# Exploring a minibinder's interface with a (p)ppGpp enzyme

The target is the bifunctional (p)ppGpp synthetase/guanosine-3',5'-bis(diphosphate) 3'-pyrophosphohydrolase from a Spirochaetales bacterium.

Target sequence: MWNPDLYSDTLYFAASAHEGQFVPGKTYSYVVHLVDVCMEAMRAAILEELEDPNLAMQCALLHDTLEDTAVTYEILLDRFGRDVANGVRALSKKPELPHTRKVLEEYLRELAAQKREVRIVKLADRIVNLREPPAHWDIEKRKEYLEESRLILKFLKKTSPLLESRLNDKIYAYKRYIQE

Starting minibinder: QFSLGDFFSSPDAFRAVIREKLERLLANNPSDGEEKREAIEALLARDDFADALRVYRELRREFRPYS

The two are predicted to dock like this:
Amino acid sequence: MWNPDLYSDTLYFAASAHEGQFVPGKTYSYVVHLVDVCMEAMRAAILEELEDPNLAMQCALLHDTLEDTAVTYEILLDRFGRDVANGVRALSKKPELPHTRKVLEEYLRELAAQKREVRIVKLADRIVNLREPPAHWDIEKRKEYLEESRLILKFLKKTSPLLESRLNDKIYAYKRYIQE
Amino acid sequence: QFSLGDFFSSPDAFRAVIREKLERLLANNPSDGEEKREAIEALLARDDFADALRVYRELRREFRPYS
């Protein structure tokens, strides 16, 4: 069973780390994205009886701290322990590597080897992000994002029937933002 | 008020982390981000850490738009 005090402690840490950050193209806090991802991940973790719902919860709230904030792996390790720190690191892309199909597939292959609780966070994150794209994205960027979403679904098969079904539906619906 | 003290022992520790993140981000495309690198360094020099992080996030979106 998940721990609500752990949720609050983790949320307040994440909110502090993301202070002053907004959802891209929106006027509301990035915290909205974090709690949306956490809601999707926790719903799946509970309904599908994952072994460690707290790990899914914490990784969802923290999943962008290494990429978007001054938080480091060592800070996560000291504050939340190895499983959380390693999960968040696995969810984080390596910025020094080029943005190519090969690098993306290696990232997804490594992520596919993670605990189920970590893998569902990636599915949840993409489900939330496949809502209306930022207004400044052209059609080519939207198409690239959709193809990336298909690769996520492919590499993370047999992770969560619920989230895989939801992601598939979001991929289908996203085509409306690509049509001319 | 955002507090850097929640995560770091000193302003120098924060600057070091931002510089490391910036170097990793620009490793593939060092010339493409030079203006923003200079802007971030100027902000760090003035201890405008919130703005330095904001500019870093903007630069990251130019190279990695789909995090």
């Amino acid at each position: 069973m998940w721990n609500p005090d752990l949720y609050s402690d983790t949320l307040y840490f994440a909110a502090s780390a993301h202070e002053g950050q907004f959802v891209p193209g929106k006027t509301y806090s990035y915290v909205v994205h974090l709690v949306d991802v956490c809601m999707e991940a926790m719903r799946a973790a509970i309904l599908e009886e994952l072994e460690d719902p707290n790990l899914a919860m914490q990784c969802a709230l923290l999943h962008d701290t290494l990429e978007d904030t001054a938080v480091t792996y060592e800070i996560l390790l000291d504050r939340f322990g190895r499983d959380v720190a390693n999960g968040v690191r696995a969810l984080s892309k390596k910025p020094e590597l080029p943005h190519t199909r090969k690098v993306l597939e290696e990232y997804l292959r490594e992520l596919a080897a993670q605990k189920r609780e970590v893998r569902i966070v990636k599915l949840a994150d993409r489900i939330v992000n496949l809502r209306e794209p930022p207004a400044h994205w052209d059609i080519e960027k939207r198409k690239e994002y959709l193809e990336e979403s298909r690769l996520i679904l492919k590499f993370l098969k047999k992770t969560s029937p619920l989230l895989e079904s939801r992601l598939n539906d979001k991929i289908y619906a996203y085509k409306r933002y690509i049509q001319e | 008020q955002f507090s850097l003290g929640d995560f770091f022992s000193s302003p120098d520790a924060f600057r070091a982390v931002i510089r490391e993140k910036l170097e990793r981000l620009l490793a593939n495309n060092p010339s493409d981000g030079e203006e923003k690198r200079e802007a971030i360094e100027a902000l760090l020099a003035r201890d405008d850490f919130a703005d330095a992080l904001r500019v870093y996030r903007e630069l990251r979106r130019e190279f990695r738009p789909y995090s």

Every structure and binding effect described here is predicted by computation rather than measured.

## The binder's helices and terminal loops

The first candidate changes binder tyrosine 56 to aspartate and serine 67 to valine. Tyr56, in helix 3, grazes target Glu67, while the C-terminal Ser67 brushes target Glu67 and Asn129. The pair is predicted to be strongly deleterious, so the starting design remains the reference, the best design so far. No reliable binding arrangement emerges, and neither substitution can be blamed from this result alone.

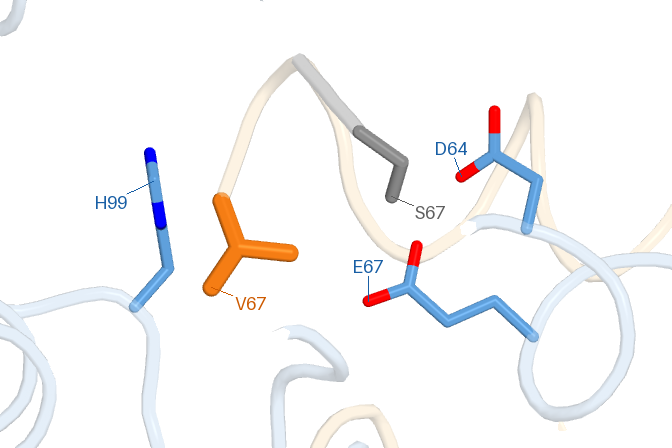
Serine 67 to valine, overlaid on the reference pose, with the old side chain gray, the new one orange, and target Asp64, Glu67 and His99 blue. Here and below, any dashes link polar atoms that lie close in one sampled model; the text goes by what most predictions agree on, which may be fewer bonds.

In helix 1, the next substitution is arginine 24 to valine. The arginine rests against target Pro95 and Glu96, forming a salt bridge and a backbone hydrogen bond with the latter. The change is computed to be unfavorable. Valine keeps the packing but loses both polar links, and binder Ala27 loses contact with Glu96. A looser hold on this target loop probably explains the cost.

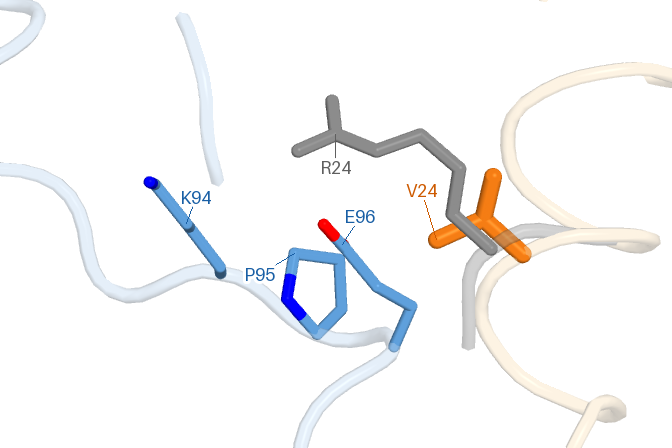
Arginine 24 to valine, beside target Lys94, Pro95 and Glu96.

Another candidate combines phenylalanine 7 to methionine with arginine 57 to serine. Phe7, in the binder's N-terminal loop, meets target Phe13, Val71 and Ile75, while Arg57 in helix 3 hydrogen-bonds to target Gln21 and the Asp68 backbone. The predicted effect is neutral, and neutral changes are not carried forward. Methionine covers the same hydrophobic patch, but serine scarcely reaches its partners. New contacts may compensate: binder Tyr56, Arg60 and Arg61 engage target Glu67, Asp68 and Tyr30, respectively.

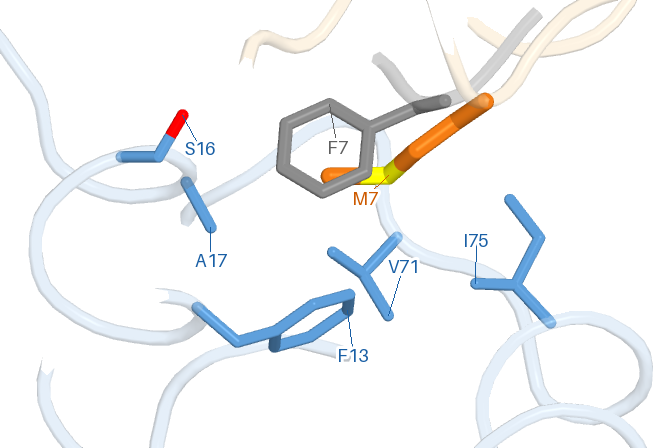
Phenylalanine 7 to methionine, near target Phe13, Val71 and Ile75.

Phenylalanine 2 to asparagine replaces a ring in the same binder loop that lies against target Glu19. This is also predicted to be neutral. Asparagine only skims Glu19, suggesting that the ring's contact contributes little.

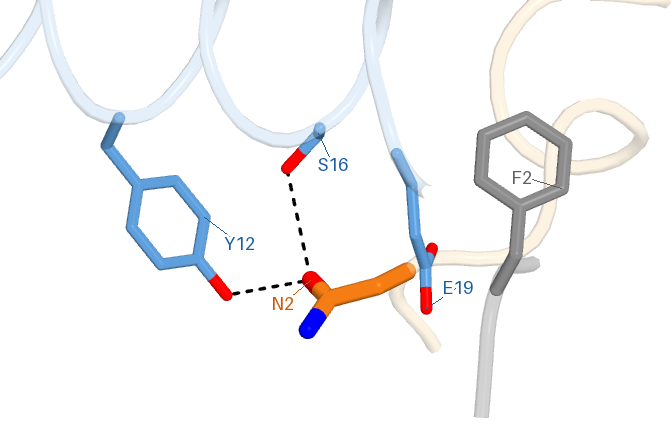
Phenylalanine 2 to asparagine, with target Tyr12, Ser16 and Glu19.

Tyrosine 56 to asparagine alters only the helix 3 residue that grazes target Glu67. It is computed to be strongly unfavorable, leaving no dependable model of the complex. So faint a contact does not explain the loss. The ring may support the binder's own structure, and asparagine, like aspartate, is short, polar and poorly suited to a helix.

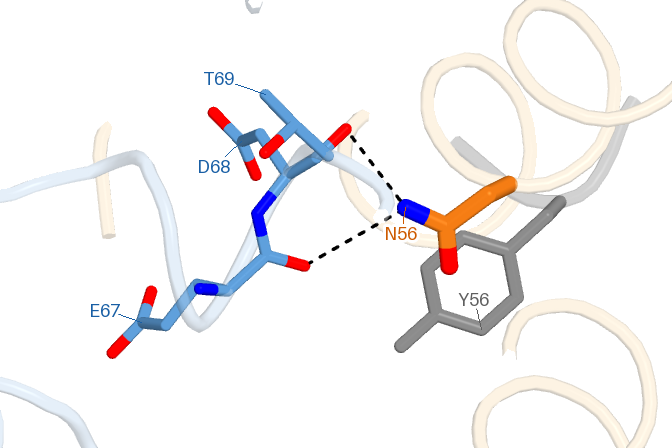
Tyrosine 56 to asparagine, near target Glu67, Asp68 and Thr69.

## Around target Glu19, Pro95 and Ala70

Alanine 50 to arginine lengthens a helix 3 side chain that has no consistent contact with the target. The substitution is predicted to be beneficial and joins the reference. Arg50 forms a salt bridge with target Glu19, which apparently outweighs a lost contact between binder Tyr66 and target Lys141. Arginine has both the reach and the positive charge that alanine lacks.

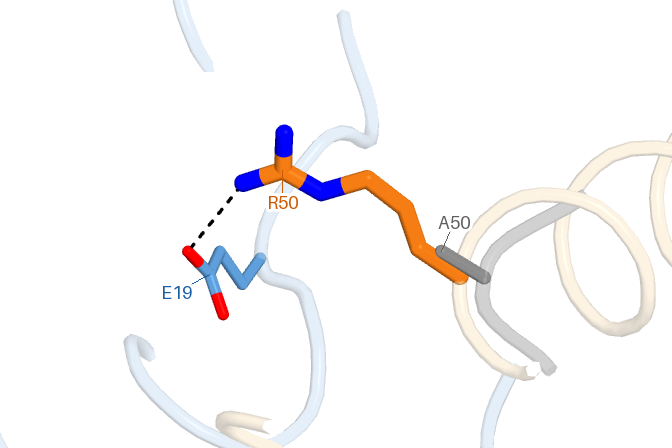
Alanine 50 to arginine, with target Glu19.

In the binder's C-terminal loop, arginine 64 to valine replaces a residue that hydrogen-bonds to the backbone of target Lys94, Pro95 and Leu97. The computed result is neutral. Valine sits against target Lys93, Pro95 and His99, and packing grows elsewhere, while binder Arg57 and Arg60 each give up a polar link. The gains and losses seem to cancel.

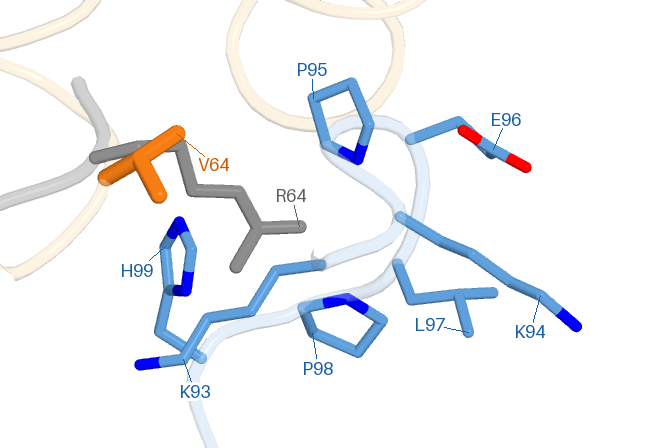
Arginine 64 to valine, alongside target Lys93 through His99.

Phenylalanine 14 to tyrosine adds a hydroxyl to a helix 1 ring touching target Ala70. This too is predicted to be neutral. Tyrosine keeps that contact and its hydroxyl finds no target partner, so the rings appear interchangeable, although binder Ile18 and Lys21 lose some nearby contacts.

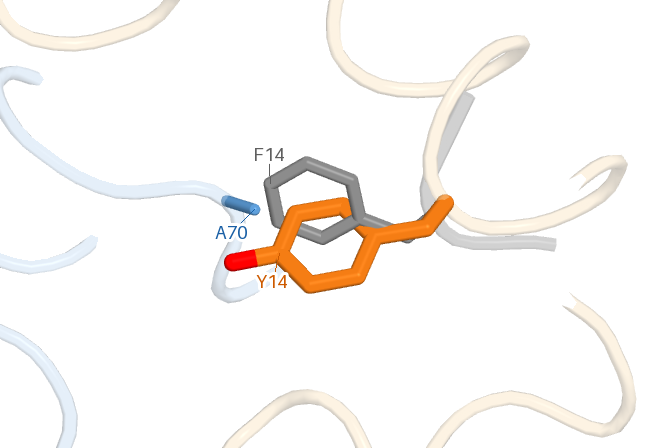
Phenylalanine 14 to tyrosine, beside target Ala70.

Back in the N-terminal loop, leucine 4 to tryptophan enlarges a residue that contacts target Ala17. The candidate is computed to be favorable and becomes the reference, now carrying Trp4 and Arg50. The broad indole spans target Ala17, Ala70 and Val71, probably burying nonpolar surface that leucine leaves exposed.

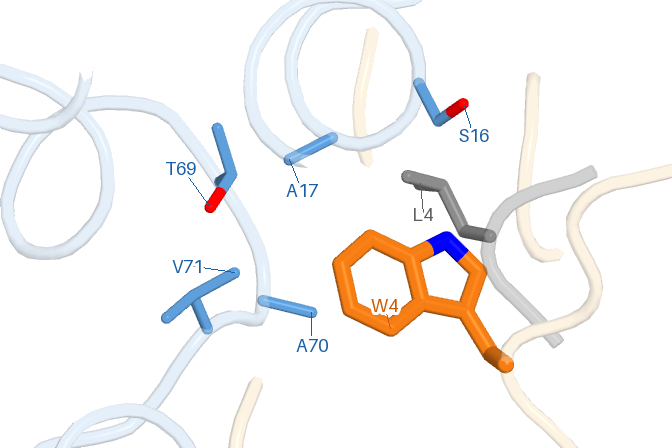
Leucine 4 to tryptophan, near target Ala17, Ala70 and Val71.

## Around target Glu67 and Trp137

Serine 67 to histidine changes the binder's terminal residue, which in this reference hydrogen-bonds to target Glu67. The prediction is neutral. Histidine loses the bond and only brushes target Asp64, Glu67, Lys93 and Glu148. A hydrogen bond at a potentially mobile chain end may be worth little.

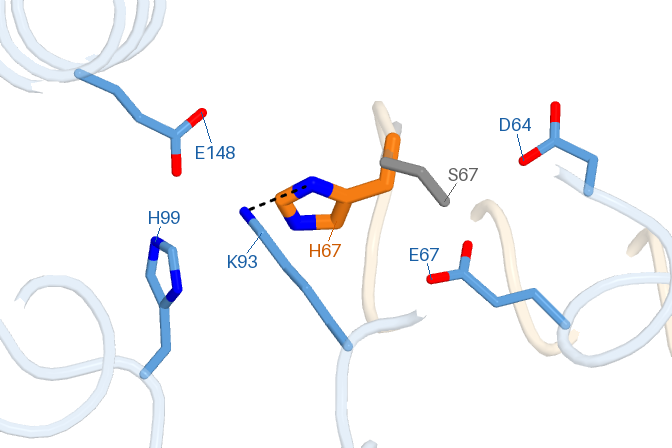
Serine 67 to histidine, among target Asp64, Glu67, Lys93 and Glu148.

Next door, tyrosine 66 to histidine shrinks a ring lying against target Trp137 and Tyr145. It is computed to be neutral, presumably because the smaller ring still reaches both aromatic partners.

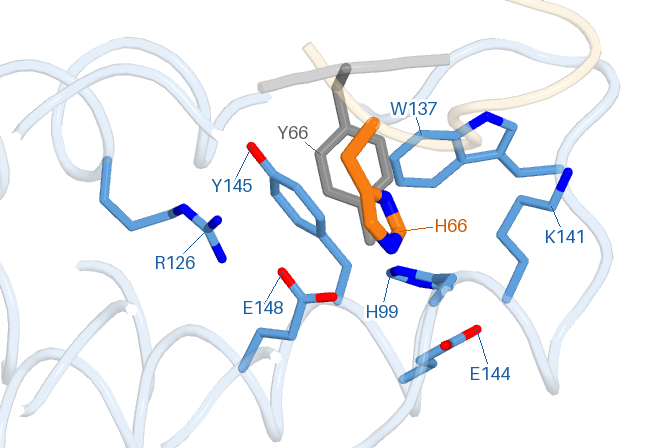
Tyrosine 66 to histidine, with target Trp137 and Tyr145.

Tyrosine 56 to phenylalanine removes the hydroxyl from the helix 3 residue skimming target Glu67. The change is predicted to be neutral. The faint contact persists, though binder Arg64 loses a hydrogen bond to target Pro95. Set beside the asparagine result, this suggests that the ring matters and the hydroxyl is dispensable.

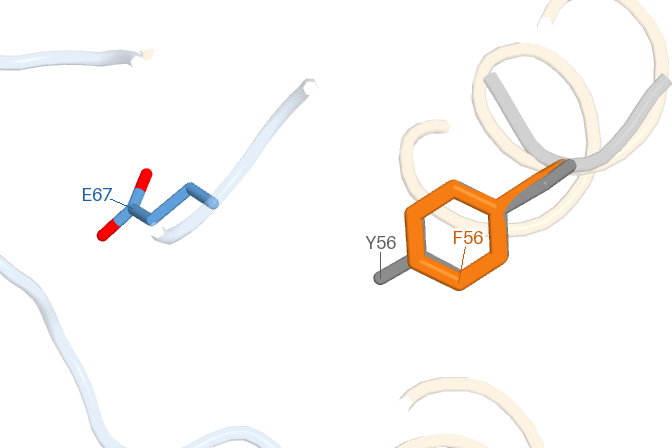
Tyrosine 56 to phenylalanine, next to target Glu67.

## The patch at target Ala70 and Ile75

Phenylalanine 8 to tryptophan widens a ring in the binder's N-terminal loop that rests on target Ala70 and Ile75. The substitution is predicted to be deleterious. Tryptophan retains both partners, so the contacts offer no clear explanation, though its bulk may fit less comfortably.

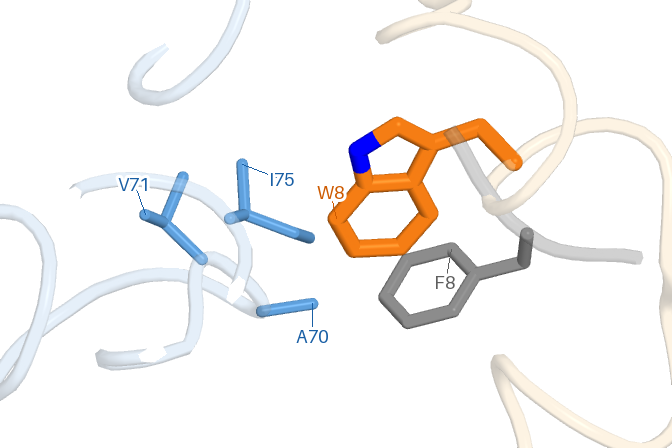
Phenylalanine 8 to tryptophan, with the old binder overlaid on the new pose near target Ala70, Val71 and Ile75.

Phenylalanine 8 to tyrosine instead adds a hydroxyl over the same patch. This is computed to be unfavorable as well, so Phe8 stays. Tyrosine keeps target Ile75 but trades packing on Ala70 for a hydrogen bond to its backbone. Binder Ile18 leaves Ala70, and binder Arg57 and Arg60 lose hydrogen bonds, hinting that the hydroxyl shifts the wider interface.

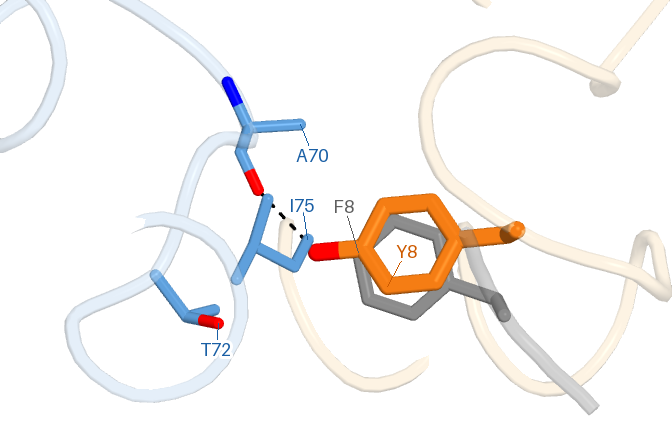
Phenylalanine 8 to tyrosine, near target Ala70, Thr72 and Ile75.

## The binder's C-terminal loop and helical face

Tyrosine 66 to methionine puts a flexible chain in place of the ring touching target Trp137 and Tyr145. Its predicted effect is neutral. Methionine keeps both partners and adds target Asn129, so an aromatic side chain seems unnecessary here.

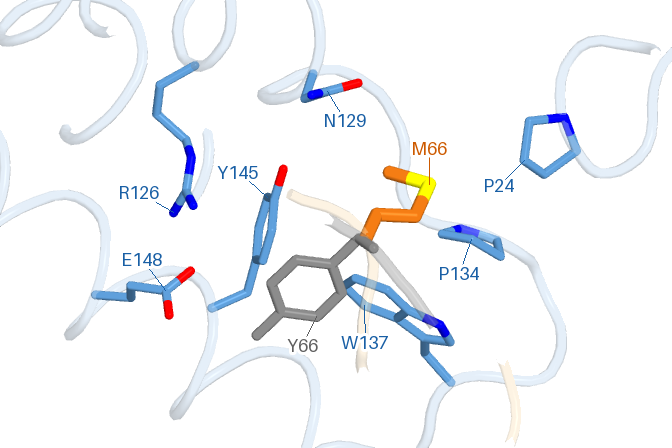
Tyrosine 66 to methionine, beside target Asn129, Trp137 and Tyr145.

The next candidate pairs isoleucine 18 to methionine with arginine 64 to phenylalanine. Ile18 in helix 1 touches target Ala70, while binder Arg64 hydrogen-bonds to the backbone of target Pro95 and Leu97. Together they are predicted to be beneficial, and both enter the reference. Met18 still meets Ala70, Phe64 settles against target Pro95 and His99, and binder Pro65 gains contact with target Lys141. Ring packing may more than repay the lost hydrogen bonds, but neither substitution is tested alone, so the credit cannot be assigned.

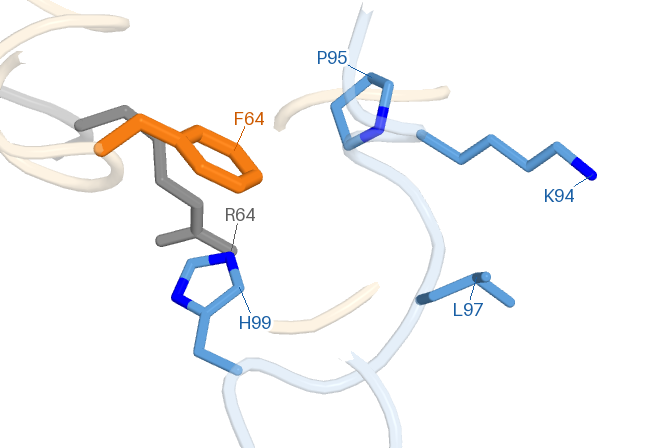
Arginine 64 to phenylalanine, with target Lys94, Pro95, Leu97 and His99.

Arginine 57 to glutamate reverses a charge on helix 3, where the arginine hydrogen-bonds to target Gln21 and the backbone of Ala17 and Asp68. The change is computed to be unfavorable and is dropped. Glutamate still touches Gln21 but makes none of those bonds, and binder Phe2 loses target Ser16 and Ala17. Since the serine-containing candidate tolerates lost bonds here, repulsion from target Asp68 may be part of the cost.

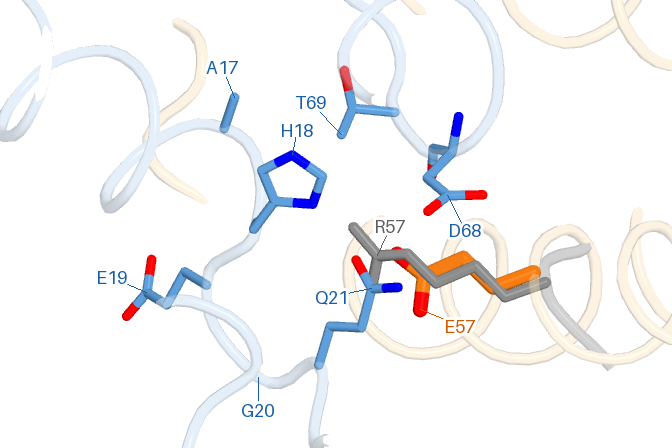
Arginine 57 to glutamate, among target Ala17, Glu19, Gln21 and Asp68.

## The whole interface

The best design carries Trp4, Met18, Arg50 and Phe64. Together these substitutions are predicted to be strongly beneficial relative to the start, and the interface is modelled with confidence.

Final sequence: QFSWGDFFSSPDAFRAVMREKLERLLANNPSDGEEKREAIEALLARDDFRDALRVYRELRREFFPYS

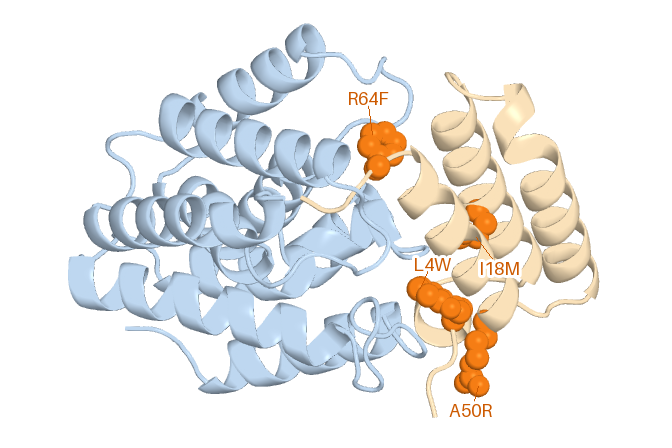
The final complex, with the target pale blue, the binder pale orange and side chains that differ from the start as orange spheres.

The predictions favor a hydrophobic cover over target Phe13, Ala17, Ala70, Val71 and Ile75. On the binder, that means tryptophan at position 4, a nonpolar residue at 7 and phenylalanine at 8. Met18, also on this patch, is favored in combination with Phe64, which faces target Pro95 and His99.

They also favor long, positive side chains facing the target's acids and backbone carbonyls: binder Arg50 by target Glu19, Arg24 by Glu96, and Arg57 by Gln21 and Asp68. Binder Lys21 and Arg60 add polar links, though neither is varied. Position 56 appears to need an aromatic ring despite hardly touching the target, whereas positions 2, 14, 66 and 67 tolerate the single substitutions tried.

The changes the predictions warn against are a small polar residue at binder position 56, a negative charge at 57, valine at 24, and a larger or hydroxylated ring at 8.